Interviewer: What is the target, and where does the antibody sit?

Designer: It is a GlxA family transcriptional regulator with an amidase domain, from Acidobacteriaceae; the sequence may cover just one domain. The site comprises helical surfaces and adjoining loops. All structures here are predicted, and every effect on binding is a computed judgment of the interface, not a measurement.

Interviewer: The target sequence is: MRTLERAFIEEFGKSMFQCQVDARLAFAQTLLRWMPPPKISVVASMLGYDEPRDFHHFFEKHTGETPSAWGRKEREKAKLDIRLAAGSDELF

The starting antibody Fv is: VH: QVQLVQSGAEVKKPGASVKVSCKASGYTFTDYPINWVRQATGQGLEWMGWIIPEFGYAGYAQKFQGRVTMTRNTSISTAYMELSSLRSEDTAVYYCARAPAVIRPLVMLYWGQGTTVTVSS VL: QSVLTQPPSVSAAPGQKVTISCSGSSSNIGSYDVSWYQQLPGTAPKLLIYDNNERPSGIPDRFSGSKSGTSATLGITGLQTGDEADYYCGTPEKGYLLTEVFGGGTKLTVL

Modelled complex:
Amino acid sequence: MRTLERAFIEEFGKSMFQCQVDARLAFAQTLLRWMPPPKISVVASMLGYDEPRDFHHFFEKHTGETPSAWGRKEREKAKLDIRLAAGSDELF
Amino acid sequence: QVQLVQSGAEVKKPGASVKVSCKASGYTFTDYPINWVRQATGQGLEWMGWIIPEFGYAGYAQKFQGRVTMTRNTSISTAYMELSSLRSEDTAVYYCARAPAVIRPLVMLYWGQGTTVTVSS
Amino acid sequence: QSVLTQPPSVSAAPGQKVTISCSGSSSNIGSYDVSWYQQLPGTAPKLLIYDNNERPSGIPDRFSGSKSGTSATLGITGLQTGDEADYYCGTPEKGYLLTEVFGGGTKLTVL
């Protein structure tokens, strides 16, 4: 176990535990940027938290912000409008 | 440049399963949600679900819960929709469609060509 | 079965204007942005309008969208025979899971 963890750190530059934390954060952050975002309780449930407050603690611990505050700021940044191209006509 | 190319037409018997593929090109596959929509002959569009390719997480319309599975293989930039316990009512054209941005996951800008699935006894 | 209500058909002569309505509720159109899709015979749908009233690049400005309360409207001016198609509204639906709902579709005939 320790030898595998040490090899993992040497290969990836962080622990297996931190990789799991980073993956959970990335998933939560992806959903929180959506317009409309899912309810926070749903995001928590998707990550396997039985209690939404445990997800709130996890998110605040690793980001310094509540899930809702973080998501709102990100959606406000993304409101910069980029005109969408029409779908490809070659597919018809 | 963005393309979604779907697998070919399928003919199935009731009770069987079908798995439709959707191969993406011209963009980073893991950056955008994929939606699945079907359309029976002479009928309207019916949303089936989405998949987030980076994480493999899928959400399904209630009507299809328990019969549909959406998956992907990121190494070949391909999304899959599998529908089981097929009935004649499942005869339709099945589309995959990509969102224009992660922030608009349910807007469907790029569409596959469609896959006809026929369920007949 | 469709959550959003559209007229089954509309028609007008070339050069005229039509509107296509899409009626929903506070749990969908009243809360979220509306998209419109055109489906020409035998083809996949094509996005016409997103974010209620925005056109993707390449969609002519004779296509327009608006939303008021729990209803949305697609407007088409200067009708051409090439506009004969089925038109669908779509929008997110409130609920436990983030989902999309469509209208039943409107067949446009250009007479």
């Amino acid at each position: 176990m320790r030898t595998l963890e040490r090899a993992f750190i040497e290969e990836f530059g962080k622990s297996m535990f931190q990789c799991q934390v980073d993956a959970r954060l990335a998933f939560a952050q992806t959903l929180l940027r959506w317009m409309p975002p899912p309810k926070i309780s749903v995001v928590a449930s998707m990550l396997g938290y039985d209690e939404p407050r445990d997800f709130h603690h996890f998110f605040e611990k690793h980001t310094g912000e509540t899930p809702s505050a973080w998501g709102r700021k990100e959606r406000e940044k993304a409101k910069l409008d980029i005109r969408l191209a029409a779908g490809s006509d070659e597919l018809f | 440049q963005v393309q979604l190319v779907q697998s070919g037409a399928e003919v199935k018997k009731p009770g069987a399963s079908v798995k439709v593929s959707c191969k993406a090109s011209g963009y980073t596959f893991t950056d955008y949600p994929i939606n699945w929509v079907r359309q029976a002959t002479g009928q309207g569009l019916e949303w089936m679900g989405w998949i987030i390719p980076e994480f493999g997480y899928a959400g399904y319309a209630q009507k299809f819960q328990g019969r549909v599975t959406m998956t992907r293989n990121t190494s070949i930039s391909t999304a899959y929709m599998e529908l089981s316990s097929l009935r004649s009512e499942d005869t339709a054209v099945y589309y995959c469609a990509r969102a224009p941005a992660v922030i608009r996951p349910l807007v469907m800008l790029y569409w596959g060509q469609g896959t006809t699935v026929t369920v007949s006894s | 079965q469709s959550v959003l209500t559209q007229p089954p058909s509309v028609s007008a002569a070339p050069g005229q204007k039509v509107t296509i309505s899409c009626s929903g509720s506070s749990s969908n159109i009243g809360s979220y942005d509306v998209s419109w899709y055109q489906q020409l015979p035998g083809t996949a749908p094509k996005l016409l309008i997103y974010d209620n009233n925005e056109r993707p690049s390449g969609i002519p400005d004779r296509f327009s969208g608006s939303k008021s309360g729990t209803s949305a409207t697609l407007g088409i001016t200067g009708l051409q025979t090439g506009d004969e198609a089925d038109y669908y509204c779509g929008t997110p639906e409130k609920g436990y899971l983030l989902t999309e709902v469509f209208g039943g579709g409107t067949k446009l005939t250009v007479l």

How are the residues named?

Designer: Antibody residues carry HC for heavy chain or LC for light chain; unprefixed residues are the target's. Numbering runs sequentially along each chain, not by an antibody scheme.

Interviewer: The first mutant pairs HC p.Val102Gln with LC p.Arg55Ser. HC Val102, in CDR-H3, hydrogen-bonds to Trp34 through its backbone, while LC Arg55, in CDR-L2, has no stable contact. What happens?

Designer: Predicted binding is essentially unchanged, so the start remains the running best. HC Gln102 keeps the backbone bond and adds a hydrogen bond to Trp34, and LC Ser55 grazes Leu84. These additions apparently bring little net benefit.

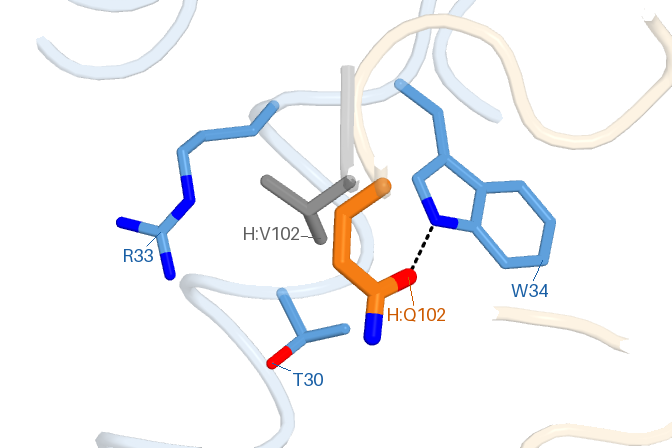
HC p.Val102Gln beside Thr30, Arg33 and Trp34, with the old side chain gray, the new one orange and target residues blue. Throughout, dashed lines are the polar contacts of just the one model drawn; the text goes by what most predictions agree on, which may be fewer bonds.

Interviewer: What about LC p.Tyr50Ile, at a framework position with no consistent target contact?

Designer: It is predicted to be neutral. The pose shifts, LC Ile50 brushes Phe92, and HC Pro100 settles against that residue, seemingly exchanging one comparable fit for another.

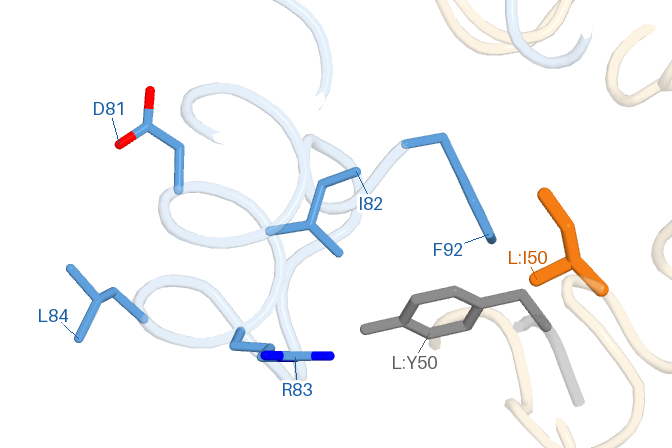
LC p.Tyr50Ile with Asp81, Ile82, Arg83, Leu84 and Phe92.

Interviewer: HC Phe55, in CDR-H2, lies against Ala26, Phe27 and Thr30. How does HC p.Phe55Ser fare?

Designer: It is predicted to impair binding severely. No reliable pose emerges, so the new contacts are unknown. A small polar serine probably cannot cover this largely hydrophobic helical patch as the ring does.

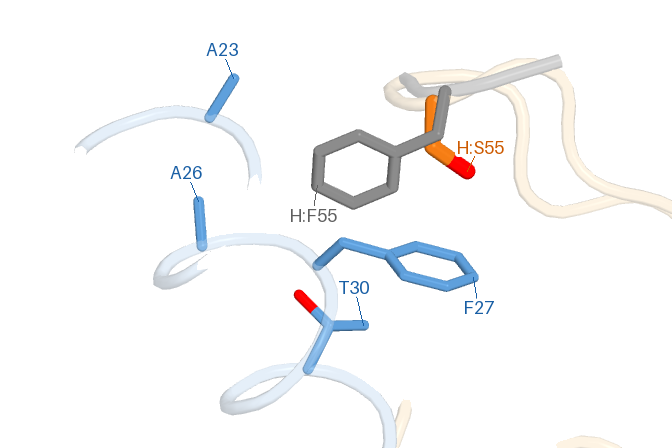
HC p.Phe55Ser laid onto the earlier pose, near Ala23, Ala26, Phe27 and Thr30.

Interviewer: And HC p.Val102Tyr with HC p.Pro105Ser? Both original residues meet Trp34, the valine through its backbone and the proline by packing.

Designer: The pair is predicted to impair binding, and the antibody's placement becomes uncertain. Tyrosine might crowd the site, or losing proline might loosen CDR-H3; this mutant cannot separate those possibilities.

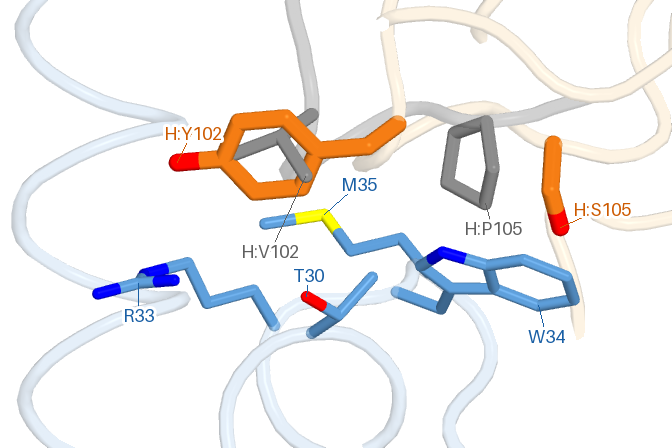
HC p.Val102Tyr and HC p.Pro105Ser with Thr30, Arg33, Trp34 and Met35.

Interviewer: In CDR-L3, LC Pro92 rests against Pro36. What does LC p.Pro92Phe do?

Designer: Binding is expected to stay about level. LC Phe92 still meets Pro36, but the pose moves and HC Val102 loses its backbone bond to Trp34. The larger ring seems tolerated without finding new partners.

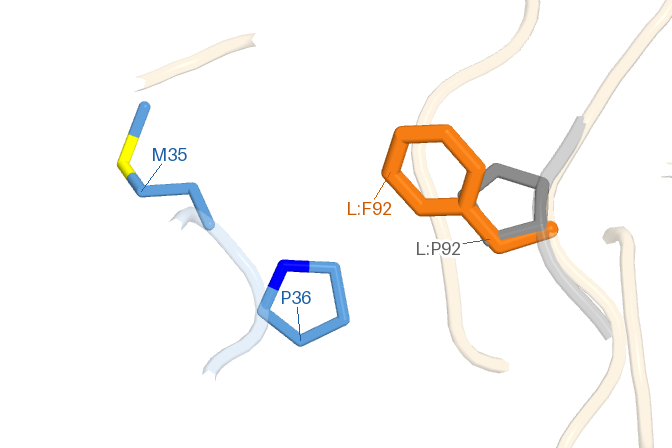
LC p.Pro92Phe near Met35 and Pro36, with the old binder laid onto the new pose.

Interviewer: In the same loop, LC Leu98 contacts Trp34 and Pro36. What about LC p.Leu98Val?

Designer: This mutation is predicted to improve binding and gives a new running best. In a shifted pose, LC Val98 keeps those partners and also reaches Pro38, although HC Tyr57 leaves Met46. A side chain branched close to the backbone may fit the target's proline-rich loop more snugly.

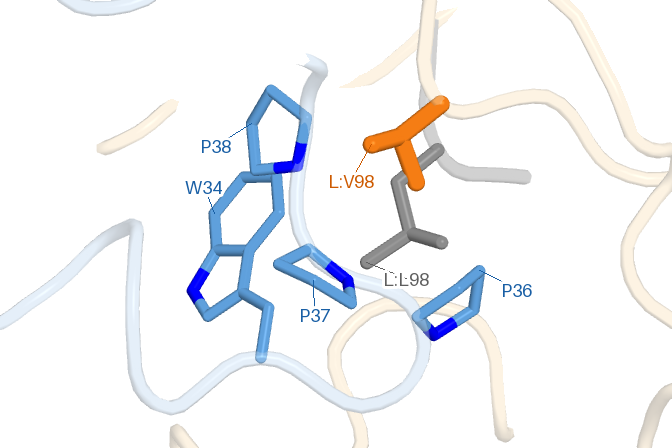
LC p.Leu98Val with Trp34, Pro36, Pro37 and Pro38.

Interviewer: On that background come HC p.Ile52Leu and LC p.Gly95Glu. HC Ile52, in CDR-H2, touches Leu31 and Trp34, while LC Gly95 skims Lys39. What follows?

Designer: No appreciable change in binding is predicted, and neither is kept. The pose adjusts: HC Leu52 retains only Trp34, LC Glu95 finds no lasting partner, and HC Tyr57 regains Met46. The losses and gains may cancel.

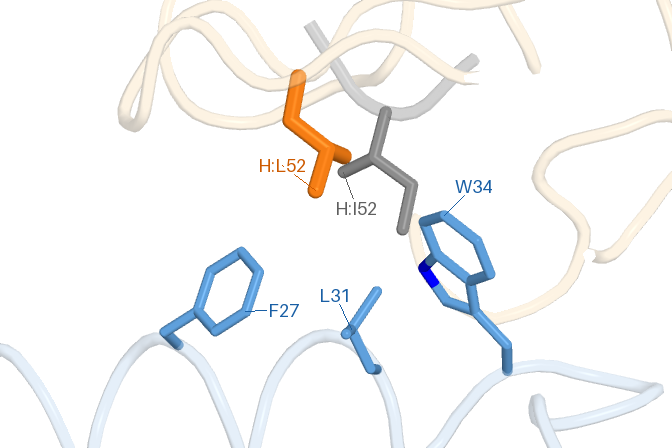
HC p.Ile52Leu with Phe27, Leu31 and Trp34.

Interviewer: What of HC p.Leu109Asp plus LC p.Val98Ile? HC Leu109, in CDR-H3, has no regular target contact; LC Val98 meets Trp34, Pro36 and Pro38.

Designer: Together they are predicted to impair binding greatly. Without a dependable pose, contacts cannot explain why. A charge replacing leucine might disturb the antibody's own packing, but neither mutation is isolated here.

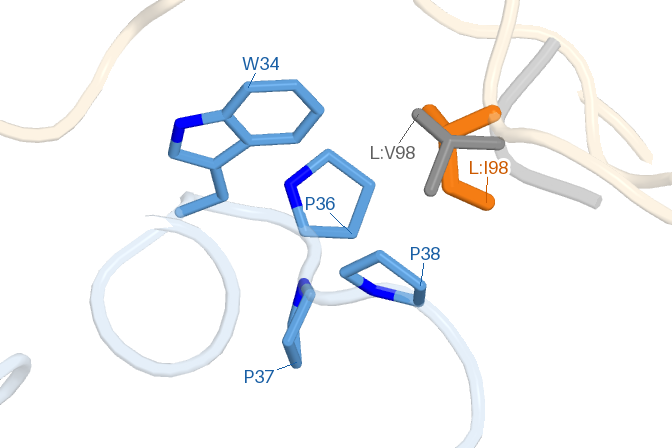
LC p.Val98Ile with Trp34, Pro36, Pro37 and Pro38.

Interviewer: Within CDR-H3, HC Pro100 now only grazes Phe92, and HC Val102 only grazes Trp34. How do HC p.Pro100Leu and HC p.Val102Pro fare together?

Designer: They are predicted to improve binding, and both join the running best. The pose changes, with HC Pro102 against Phe92 and HC Leu100 lightly touching Leu91. Relocating the proline may shape the loop to suit the target's hydrophobic tail, though the credit belongs to the pair.

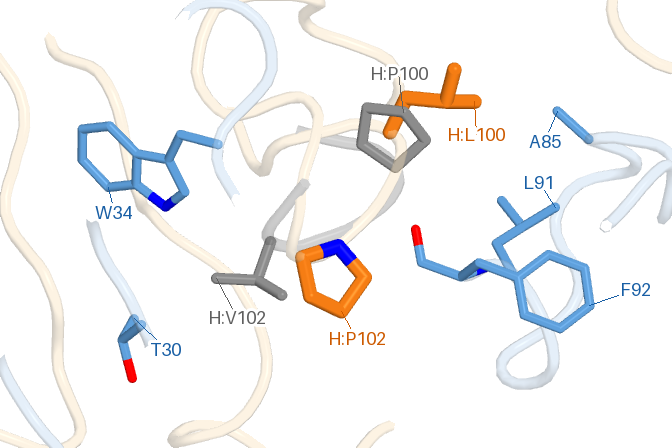
HC p.Val102Pro and HC p.Pro100Leu with Thr30, Trp34, Ala85, Leu91 and Phe92.

Interviewer: HC Phe55 still covers Ala26, Phe27 and Thr30. What happens with HC p.Phe55Thr?

Designer: Threonine is predicted to impair binding. It reaches only Phe27, which HC Tyr57 loses as the pose shifts. As with serine, a small polar residue seems a poor substitute for the ring.

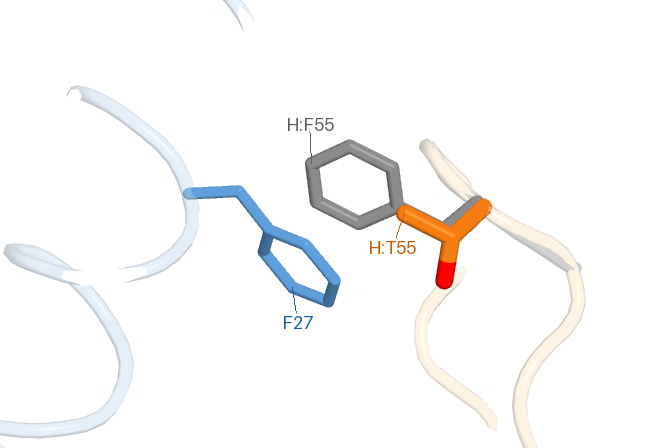
HC p.Phe55Thr beside Phe27, with the old binder laid onto the new pose.

Interviewer: And HC p.Leu100Val with LC p.Tyr32Val? HC Leu100 brushes Leu91, and LC Tyr32, in CDR-L1, leans on Pro36.

Designer: Predicted binding hardly moves, so the running best stands. HC Val100 has no persistent contact, LC Val32 still meets Pro36, and LC Val98 loses Trp34. The light touch on Leu91 appears dispensable.

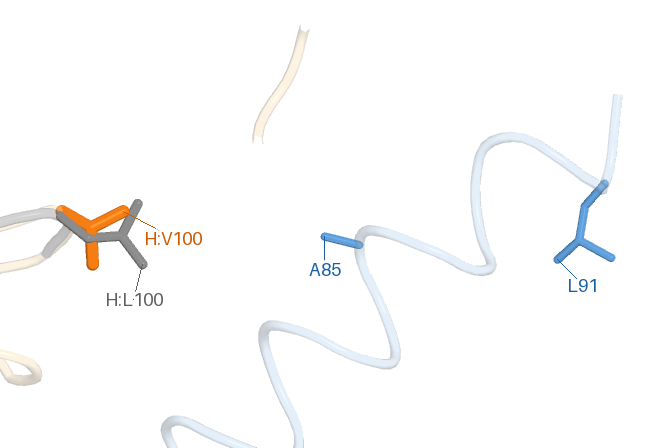
HC p.Leu100Val with Ala85 and Leu91.

Interviewer: Another mutant combines HC p.Arg104Tyr and LC p.Val98Ile. In the running best, HC Arg104 of CDR-H3 lies against Met35, and LC Val98 against Trp34 and Pro38. What is the result?

Designer: The combination is predicted to improve binding and becomes the running best. HC Tyr104 spans Met35 and Ile82, while LC Ile98 meets Pro36 and Pro38. In the altered pose, HC Ile103 gains Ala78, and LC Asp51 forms salt bridges with Lys79 and Arg83. Tyrosine plausibly suits this hydrophobic spot beside a positively charged helix better than arginine, but either mutation could contribute.

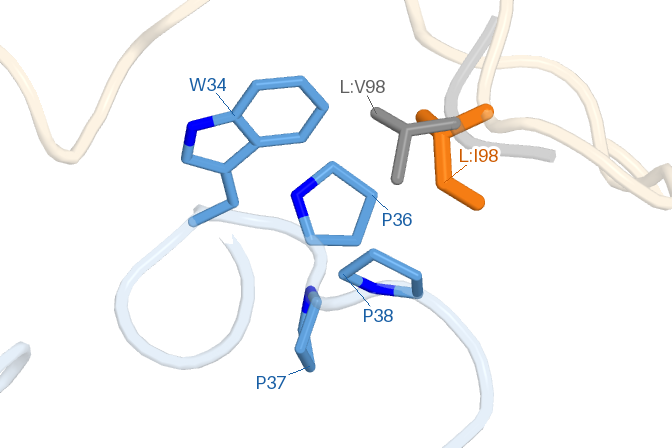
LC p.Val98Ile beside Trp34, Pro36, Pro37 and Pro38.

Interviewer: HC Pro105 sits against Trp34. What does HC p.Pro105Ile do alone?

Designer: It is predicted to impair binding. HC Ile105 still touches Trp34, but LC Ser57 loses its hydrogen bond to the Ala86 backbone. Proline's rigidity may hold CDR-H3 in shape, which would also fit the earlier mutant with serine here.

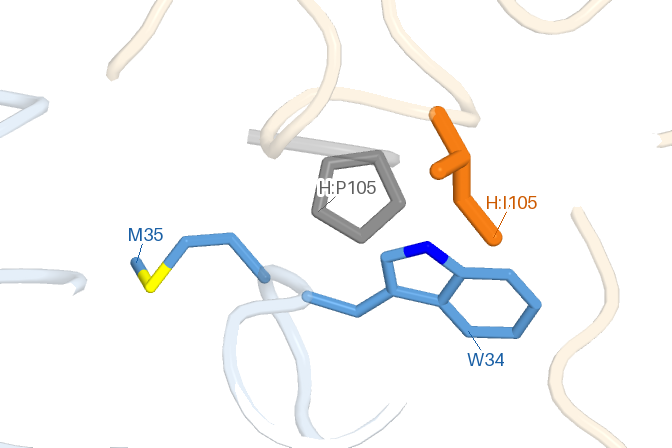
HC p.Pro105Ile with Trp34 and Met35.

Interviewer: How about LC p.Tyr50Met with LC p.Pro92Leu? LC Tyr50 now skims Ile82 and Arg83, and LC Pro92 contacts Pro36.

Designer: These mutations are predicted to impair binding. LC Leu92 keeps Pro36, but LC Met50 has no stable partner. HC Ala101 loses Ile82, LC Asp51 its bridge to Arg83, and LC Ser57 its bond to Ala86. The losses suggest a poorer fit along that helix, without singling out either mutation.

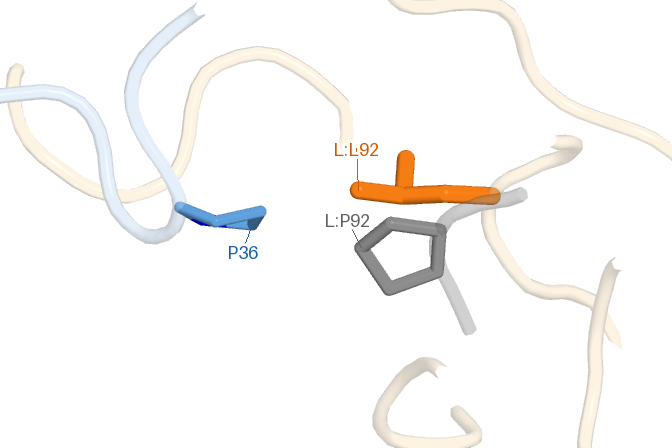
LC p.Pro92Leu beside Pro36.

Interviewer: LC Ile98 touches Pro36 and Pro38, while nearby LC Glu100 has no sustained target contact. What comes of LC p.Ile98Val with LC p.Glu100Ala?

Designer: The prediction is for similar binding, and neither is retained. LC Val98 touches only Pro36, LC Ala100 remains unengaged, and the LC Ser57 bond to Ala86 disappears. Valine and isoleucine seem nearly interchangeable here, hinting that HC Tyr104 drives the earlier gain and HC Asp109 the earlier drop. Losing the Ala86 bond is apparently not decisive by itself.

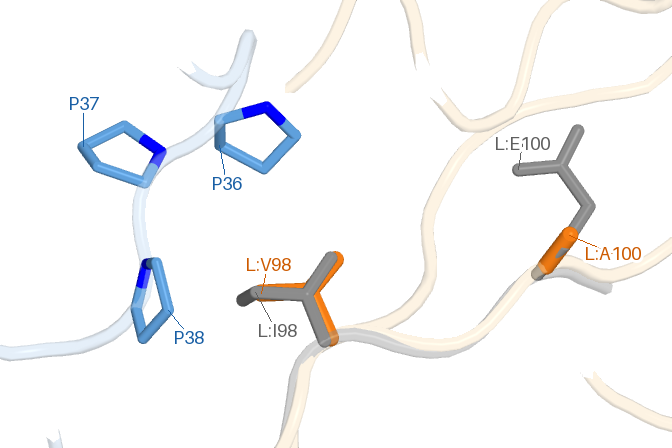
LC p.Ile98Val and LC p.Glu100Ala with Pro36, Pro37 and Pro38.

Interviewer: And HC p.Ile52Phe with HC p.Ile103Ala? HC Ile52 meets Thr30 and Trp34. HC Ile103 nestles among Arg33, Ala78, Lys79 and Ile82, and shares a backbone hydrogen bond with Met35.

Designer: This mutant is predicted to impair binding sharply. HC Phe52 keeps the same partners, but HC Ala103 retains only the backbone bond. HC Phe55 loses Ala26, LC Asp51 loses Lys79, and LC Ser57 loses Ala86. New hydrogen bonds from HC Tyr57 to Met46 and HC Pro102 to Trp34 do not compensate, nor does LC Tyr50 meeting Ile82. The space alanine leaves is a likely cause, though phenylalanine's bulk may contribute.

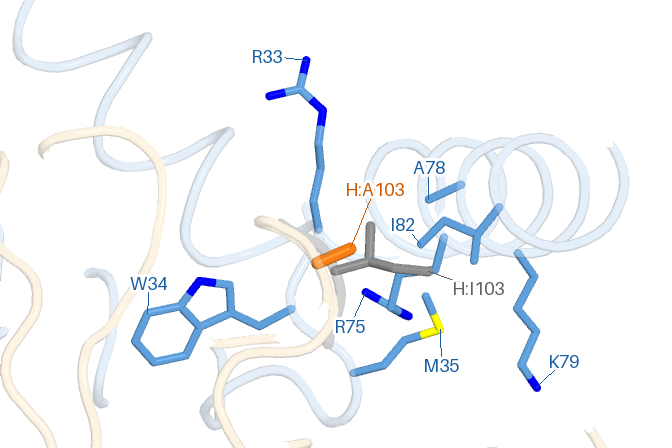
HC p.Ile103Ala with Arg33, Trp34, Met35, Arg75, Ala78, Lys79 and Ile82.

Interviewer: Which design is best overall?

Designer: The one carrying HC p.Pro100Leu, HC p.Val102Pro, HC p.Arg104Tyr and LC p.Leu98Ile relative to the start. Together these are predicted to improve binding greatly, with a confidently modelled interface. Its sequence is: VH: QVQLVQSGAEVKKPGASVKVSCKASGYTFTDYPINWVRQATGQGLEWMGWIIPEFGYAGYAQKFQGRVTMTRNTSISTAYMELSSLRSEDTAVYYCARALAPIYPLVMLYWGQGTTVTVSS VL: QSVLTQPPSVSAAPGQKVTISCSGSSSNIGSYDVSWYQQLPGTAPKLLIYDNNERPSGIPDRFSGSKSGTSATLGITGLQTGDEADYYCGTPEKGYLITEVFGGGTKLTVL

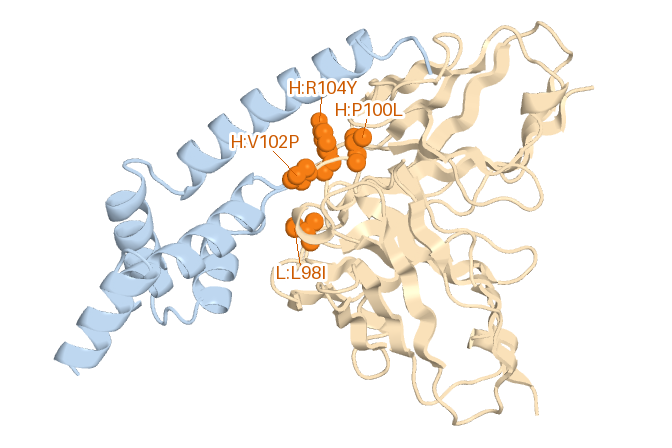
The whole final complex, with the target pale blue, the binder pale orange and side chains differing from the start as orange spheres.

Interviewer: So what does this target want from a binder?

Designer: The predictions favor hydrophobic packing around the loop from Trp34 to Pro38. HC Trp50, HC Ile52 and HC Pro105 surround Trp34, while LC Tyr32 and LC Pro92 meet Pro36. At LC position 98, they favor a beta-branched valine or isoleucine over leucine.

On the helices, they favor aromatic HC Phe55 and HC Tyr57 around Phe27, and bulky HC Ile103 and HC Tyr104 linking Met35 to the Ile82 surface. Acidic LC Asp51 complements Lys79 and Arg83, with LC Glu54 also meeting Arg83. HC Leu100 and HC Pro102 are favored as a pair, perhaps for loop shape.

They argue against small polar residues at HC position 55 and against replacing HC Pro105. With less certainty, since the evidence comes from paired mutations, they also discourage shrinking HC Ile103, placing a charge at HC position 109, or replacing LC Tyr50 and LC Pro92 together.